Side-chain replacements in a minibinder against elongation factor G

A protein surface made largely of loops offers a binder exposed backbone, whose polar groups need hydrogen-bond partners once water is displaced. The site considered here, on elongation factor G (EF-G) from Bacteroidales, mixes such loops with short stretches of strand. Glycines lie among nonpolar side chains and lysines, so a binder must combine close packing with well-placed polar groups. All structures and binding outcomes described here come from computation, and none has been measured.

The target sequence, possibly a single domain of EF-G, is: MGATHLDVYVDKIKLNNQSGTVCALNCRYKDGVDGEQKRTGATDSFPVGQNKTLDLNSLPELNELYNKGREVYVTAHVDVKAGKDDYADIWAKYKPNSEKGAEFTISGVINFTDVGFNGLID

The starting binder, 64 residues with an N-terminal loop and three helices, is: GPPFGEDSPEVQEVIEEQGEHAARHPELLIRVGRTVGPDAPPPARRIWTRIRRAFLRARERLEQ

Modelled complex:
């Protein structure tokens, strides 16, 4: 199952919860397309029908890599209360102050979720 | 958070929370149900059924 890597820059990620879960949004990131996947940042939890945006500009792990000239890929990681976490397979590039976001939606129920990419947002 | 078993109190708490929240916003139940079709794995359909039941109980309380 291959991941998709977009050649676009973002400084935020947004998650819409359209699932039967209570979830929180983290940033999943990696240094280059083949890098080890890690997590940083977190929103508060939110239930079905709500959304949250994670501002990436102040996250030190991302800025340290960016400032070293690395290509930092980011996607939505969803921390699901009482269930398995999930994450998207669509990656954007991090650039501080790029003033674009990547928007995602989680759907389904606990342990049977899907995280889809909606597109870019301002 | 850490995963728990389907019948655990932790999963039941989420089911009740989602049912109660959807009772105040019924359109949200429709959105969740669209993502759990008849071909979904049986555990997913069981969890969906429990959410729908929690929703109906919460709706009954609101209409009293």
């Amino acid at each position: 199952m291959g991941a998709t890597h977009l050649d676009v820059y973002v400084d935020k990620i947004k998650l819409n919860n359209q699932s039967g879960t209570v979830c929180a949004l983290n940033c999943r990131y990696k240094d280059g397309v083949d890098g080890e996947q890690k997590r940083t940042g977190a929103t508060d939890s939110f239930p079905v029908g709500q959304n949250k945006t994670l501002d990436l500009n102040s996250l030190p792990e991302l800025n340290e890599l960016y400032n070293k000239g690395r290509e930092v890929y980011v996607t939505a990681h969803v921390d699901v209360k009482a269930g398995k976490d999930d994450y998207a397979d669509i990656w954007a590039k991090y650039k501080p102050n790029s003033e674009k976001g990547a928007e995602f939606t989680i759907s389904g129920v606990i342990n049977f979720t899907d995280v889809g990419f909606n597109g870019l947002i301002d | 958070g850490p995963p728990f078993g389907e019948d655990s109190p932790e999963v039941q708490e989420v089911i009740e929370e989602q049912g109660e929240h959807a009772a105040r916003h019924p359109e949200l139940l429709i959105r969740v149900g669209r993502t759990v079709g008849p071909d979904a794995p049986p555990p997913a359909r069981r969890i969906w059924t429990r959410i729908r039941r929690a929703f109906l109980r919460a709706r009954e309380r609101l209409e009293q």

Each mutant is made from the best design so far, called the parent, and compared with it. Replacements are always in the binder.

The first mutant is V32I, in helix 2, where the valine rests against target S19 and G20. The replacement is predicted to boost binding, and this mutant becomes the parent. Isoleucine keeps both contacts and also reaches target V48. Its extra methyl group probably extends the nonpolar packing while preserving the branched shape of valine.

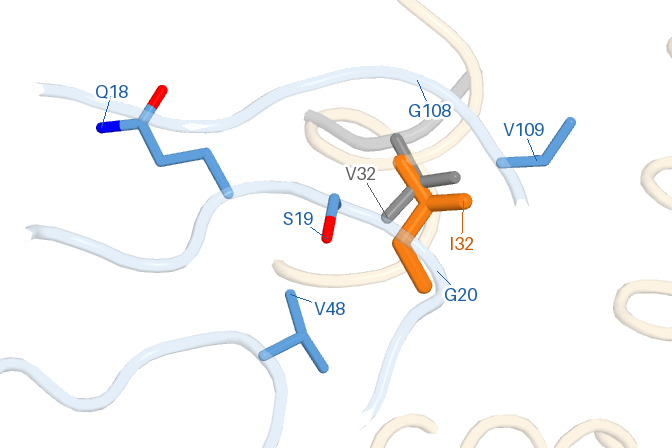
V32I is shown with target S19, G20, V48 and V109, with the old side chain in gray, the new one in orange and target residues in blue. Dashes in these pictures mark polar contacts in a single prediction; the text counts only contacts that most of the models share.

P2L+P43L replaces two prolines, one in the N-terminal loop that grazes target A82 and G83, and one in helix 3 that lies on target F112. The pair ranks worse. L2 meets target N111, L43 stays on F112, and binder P3 picks up target K84. The contacts reveal no obvious defect, although losing either proline could loosen the backbone.

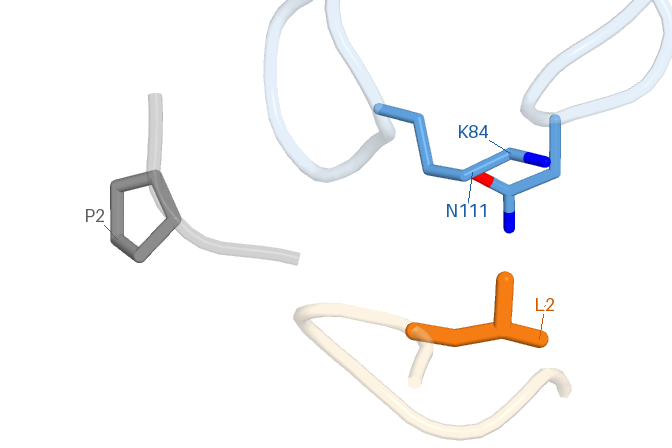
P2L is shown with target K84 and N111, with the old binder laid onto the new pose.

V11F enlarges a helix 1 side chain that in the parent contacts target I110. It is computed to be unfavorable. The phenylalanine still touches I110 and binder I47 gains target F112, but the salt bridge from binder E13 to target K81 disappears. The ring may be too bulky to fit without shifting its neighbors.

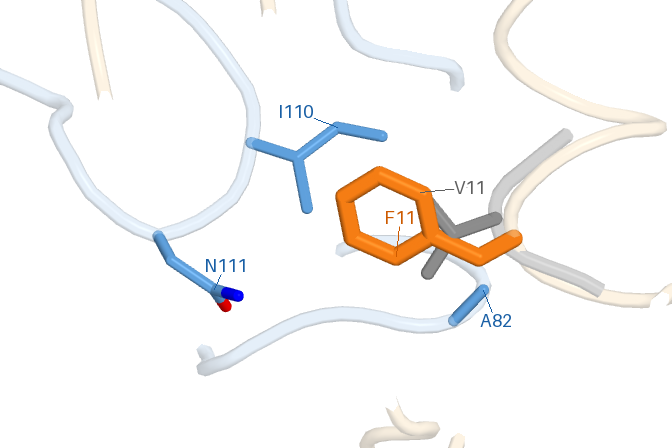
V11F is shown with target A82, I110 and N111.

In V14M+L28I, the original valine of helix 1 lies against target K81, and the leucine of helix 2 covers target V48 and G49. The result is a large predicted loss. No reliable bound arrangement emerges, so new contacts cannot be described. Both replacements remain nonpolar, which suggests that shape matters at one or both positions.

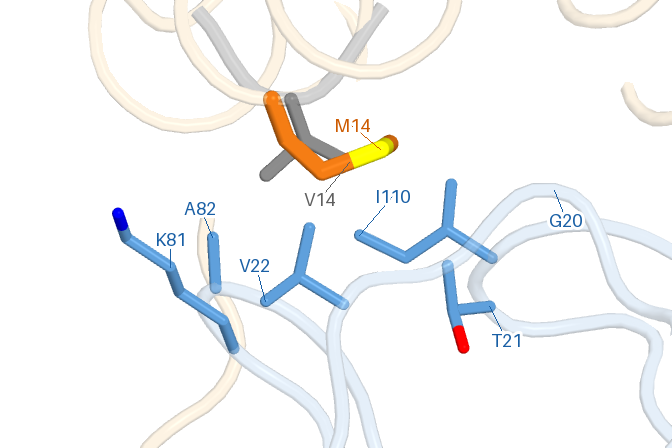
V14M is shown with target G20, T21, V22, K81, A82 and I110.

Q18P+A44E alters helices 1 and 3. Binder Q18 hydrogen-bonds to the backbone of target S19 and T21 and fits against G20, T21, V22 and V48, while binder A44 touches target F112. This mutant ranks far worse, and its placement on the target is uncertain. Proline cannot supply the glutamine's hydrogen bonds and tends to distort a helix, while glutamate brings charge to an aromatic contact. Either could be responsible.

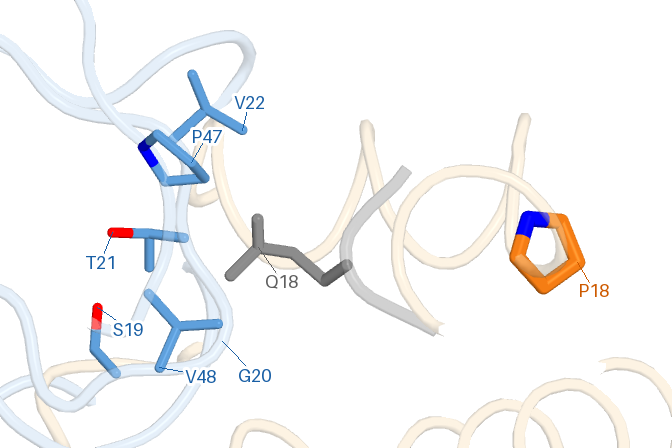
Q18P is shown with target S19, G20, T21, V22, P47 and V48, with the mutant laid onto the parent's pose.

Q18R changes only that glutamine, with its hydrogen bonds to the backbone of target S19 and T21. It is predicted to diminish binding. Arginine touches target G20 and V22 but makes neither bond. Although binder P3 and I47 gain contacts, the E13 salt bridge, the contact of E17 with target V22 and the hydrogen bond from H21 to target V48 are all lost. The longer, charged side chain probably cannot reproduce the amide's geometry and unsettles helix 1.

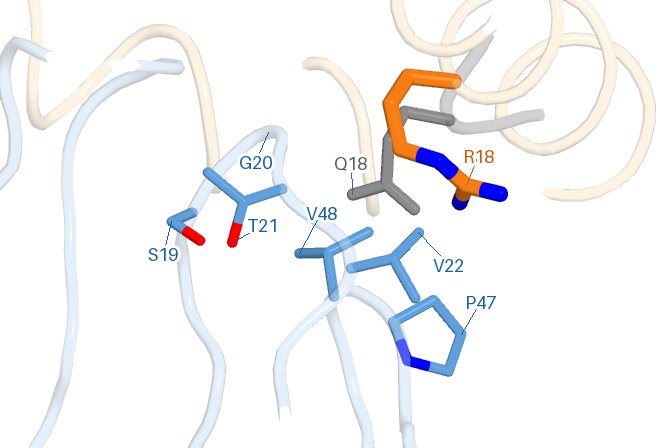
Q18R is shown with target S19, G20, T21, V22, P47 and V48.

F4M+R34P joins a loop replacement to one in helix 2. F4 rests on target A82 and shares a backbone hydrogen bond with it, whereas R34 has no persistent target contact. The combination is computed to be strongly unfavorable. M4 preserves both interactions and P34 remains away from the target, while binder P3 gains target K84 and binder V11 leaves target I110. Distortion of helix 2 by proline is plausible, but a cost from removing the aromatic ring cannot be excluded.

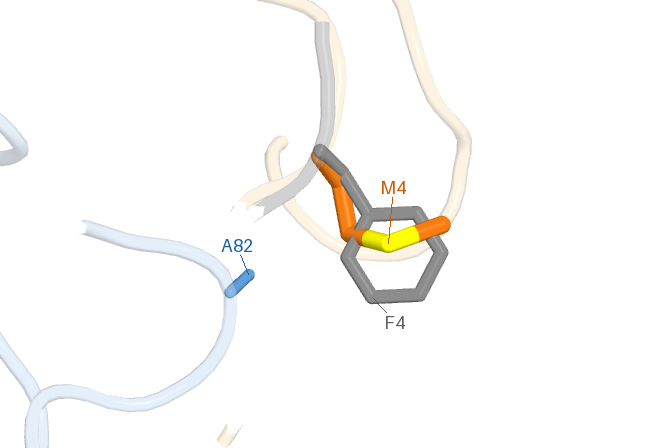
F4M is shown with target A82.

P3Y replaces the loop proline that sits on target G83. The mutant ranks worse than the parent. Tyrosine lies against target K84 and N111 instead, and binder P2 forms a backbone hydrogen bond with G83 as the one between binder F4 and target A82 breaks. The loop appears to rearrange, perhaps because it lacks the proline's compact, constraining ring.

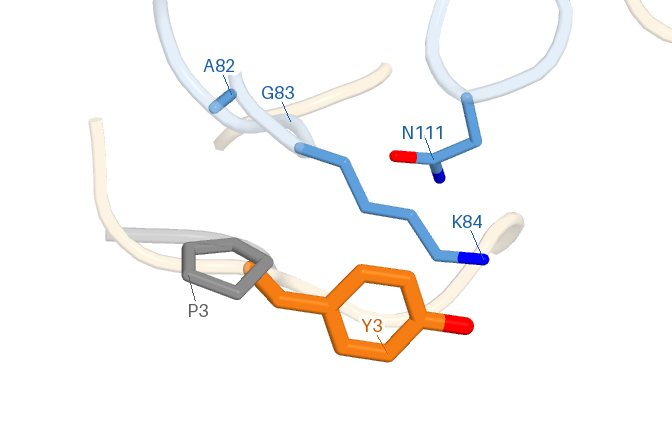
P3Y is shown with target A82, G83, K84 and N111.

E17D shortens a helix 1 glutamate that contacts target V22 and forms a salt bridge with target K81. The replacement is predicted to be tolerated, with no clear change, and is not retained. Aspartate only brushes target V22 and P47, and the bridge is gone. That interaction may contribute little, as is common for ion pairs exposed to water.

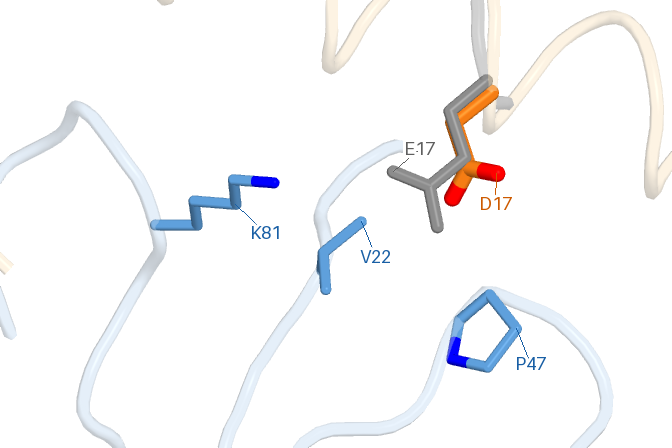
E17D is shown with target V22, P47 and K81.

In G1N+E13I, the terminal glycine originally makes backbone hydrogen bonds to target D79 and V80, and E13 pairs with target K81. The mutant ranks about level with the parent, which stays in place. N1 merely skims target K84, and I13 skims K81. Binder F4 loses its hydrogen bond to target A82, while binder P2 and P3 settle on target N111 and K84, respectively. This packing may offset the lost polar interactions.

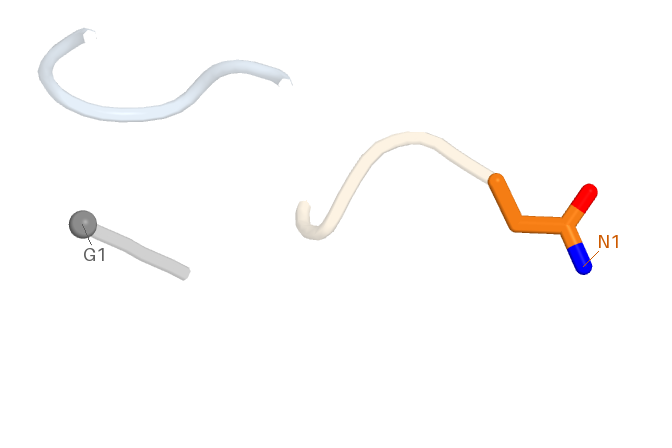
G1N is shown with the old binder laid onto the new pose and no target residue near enough to be drawn.

E10W puts a large aromatic residue in helix 1, where the glutamate has only a glancing contact with target A82. It is predicted to be severely damaging. Tryptophan makes the same marginal contact, and binder P3 gains target K84. These small differences do not explain the outcome.

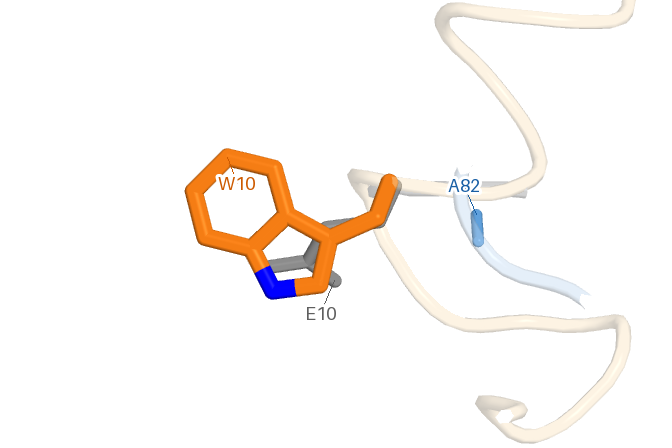
E10W is shown with target A82.

G1N+H21Q again replaces the glycine bonded to target D79 and V80, now together with a helix 1 histidine that lies on target P47 and V48 and hydrogen-bonds to the V48 backbone. The outcome is a large predicted gain, and both replacements pass into the new parent. Q21 keeps the histidine's interactions, while N1 only grazes target K84. Binder P2 now rests on target K84 and N111, and binder P3 on target A82, though F4 gives up its hydrogen bond. A flexible amide may meet the V48 backbone more comfortably than a rigid ring. The level result for G1N+E13I points toward H21Q, but neither replacement is tested alone.

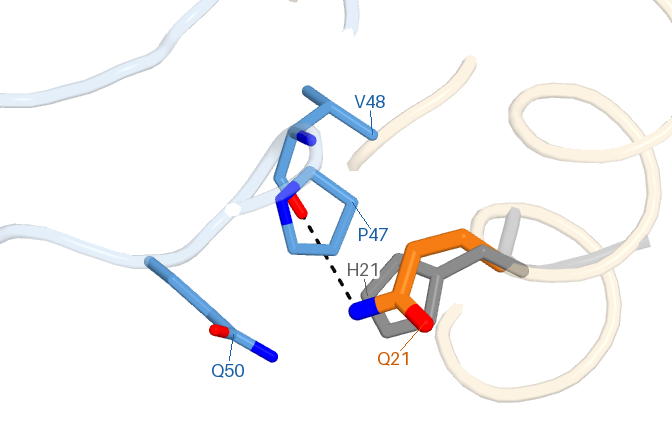
H21Q is shown with target P47, V48 and Q50.

P3A+F4V reduces two loop residues. In the new parent, P3 spans target A82, G83 and K84, and F4 lies on A82. The mutant ranks much worse. A3 makes only faint contacts, although V4 remains on A82. Binder R31 gains target Q18, but binder P2 leaves target K84 and N111, and the E17 salt bridge breaks. A smaller, more flexible loop probably fits this surface less closely.

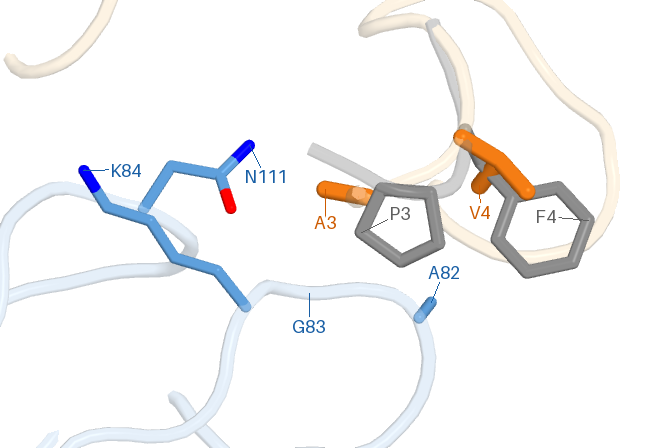
P3A and F4V are shown with target A82, G83, K84 and N111.

V11F+T35S changes the valine on target I110 and a helix 2 threonine that touches target S107 and hydrogen-bonds to the backbone of target G108. Together they are predicted to diminish binding sharply. Both new residues keep those interactions. Binder F4 and Q18 gain hydrogen bonds to the backbone of target A82 and V48, and binder I47 reaches target F112, yet binder P2 and P3 lose packing. The loop may be displaced by the added bulk, but this mutant cannot separate the two replacements.

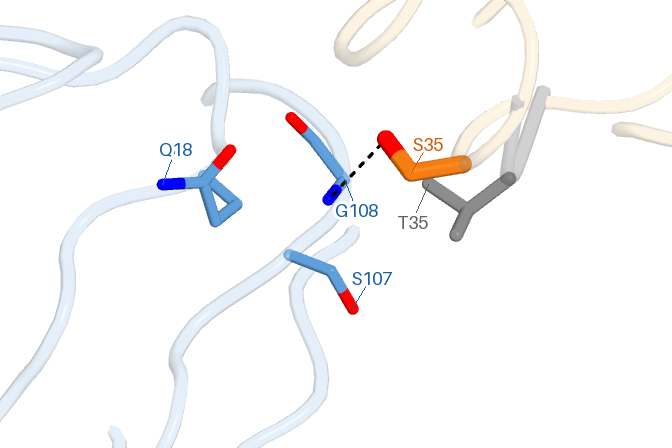
T35S is shown with target Q18, S107 and G108.

P3A alone removes the ring lying across target A82, G83 and K84. A predicted loss follows. Alanine scarcely reaches target K84 and N111, binder P2 loses its hold on both, and binder V36 leaves target V109. Proline thus seems to position its neighbor as well as supplying contact. The steeper decline with P3A+F4V suggests an additional cost from F4V.

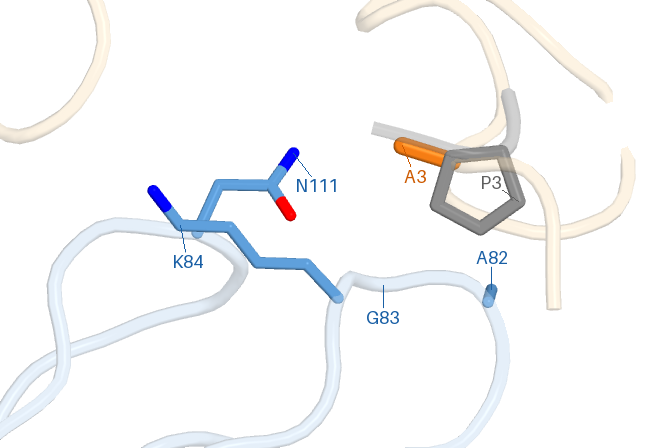
P3A is shown with target A82, G83, K84 and N111.

P3Y+V14T replaces that same proline on target A82 through K84, along with the valine against target K81. The pair is computed to be highly unfavorable. Y3 occupies target K84 and N111 as binder P2 loses them, and T14 only brushes target T21, V22 and K81. A hydroxyl may be a poor partner for the lysine's hydrocarbon stem, although the earlier P3Y result comes from a different parent and does not isolate the effect of V14T.

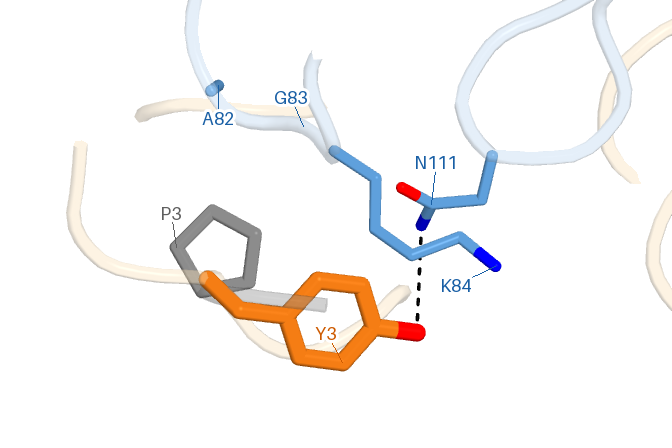
P3Y is shown with target A82, G83, K84 and N111.

V11F is also made by itself in the current parent, where valine still contacts target I110. It ranks far worse. F11 stays on I110 and binder I47 again reaches target F112, but binder P3 loses target K84 and binder Q21 loses its hydrogen bond to target V48. Crowding that shifts the binder would fit every V11F mutant, and T35S need not be invoked to explain the earlier large loss.

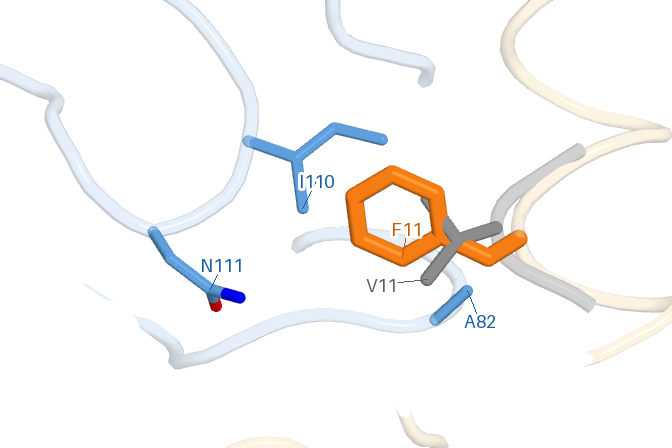
V11F is shown with target A82, I110 and N111.

The best design overall carries G1N+H21Q+V32I. It ranks far better than the starting binder, and its interface is predicted with confidence.

Its sequence is: NPPFGEDSPEVQEVIEEQGEQAARHPELLIRIGRTVGPDAPPPARRIWTRIRRAFLRARERLEQ

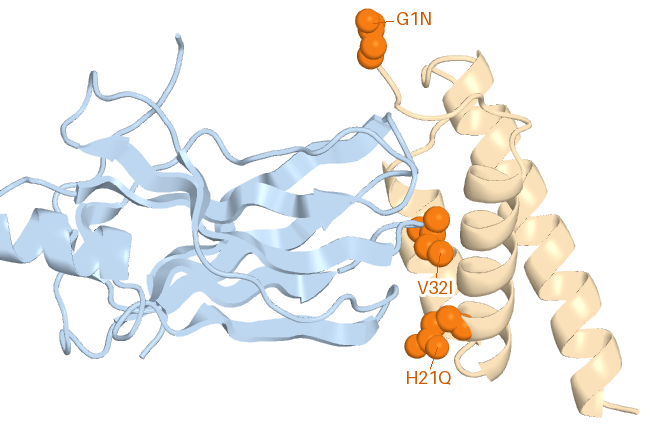
The final complex is shown with the target in pale blue, the binder in pale orange and the side chains that differ from the start as orange spheres.

For this target, the predictions favor neutral hydrogen-bonding groups directed at exposed backbone. Binder Q18 serves target S19 and T21, Q21 serves target V48, and T35 serves target G108. Glutamine is preferred to arginine at position 18, while its advantage at position 21 is seen only alongside G1N.

Around these bonds, the predictions favor closely fitted nonpolar side chains: isoleucine at binder position 32 against target S19, G20 and V48, valine at 11 against target I110, and proline at 3 across target A82 through K84. The modelled interface also uses binder P2 on target K84 and N111, F4 on A82, V14 on K81, L28 on V48 and G49, and P41, P43 and A44 on F112, though none of these is varied alone. The salt bridges to target K81 appear individually dispensable.

The predictions disfavor large aromatic residues at binder positions 3, 10 and 11 and alanine at position 3, and, on the evidence of double mutants only, new prolines within the helices.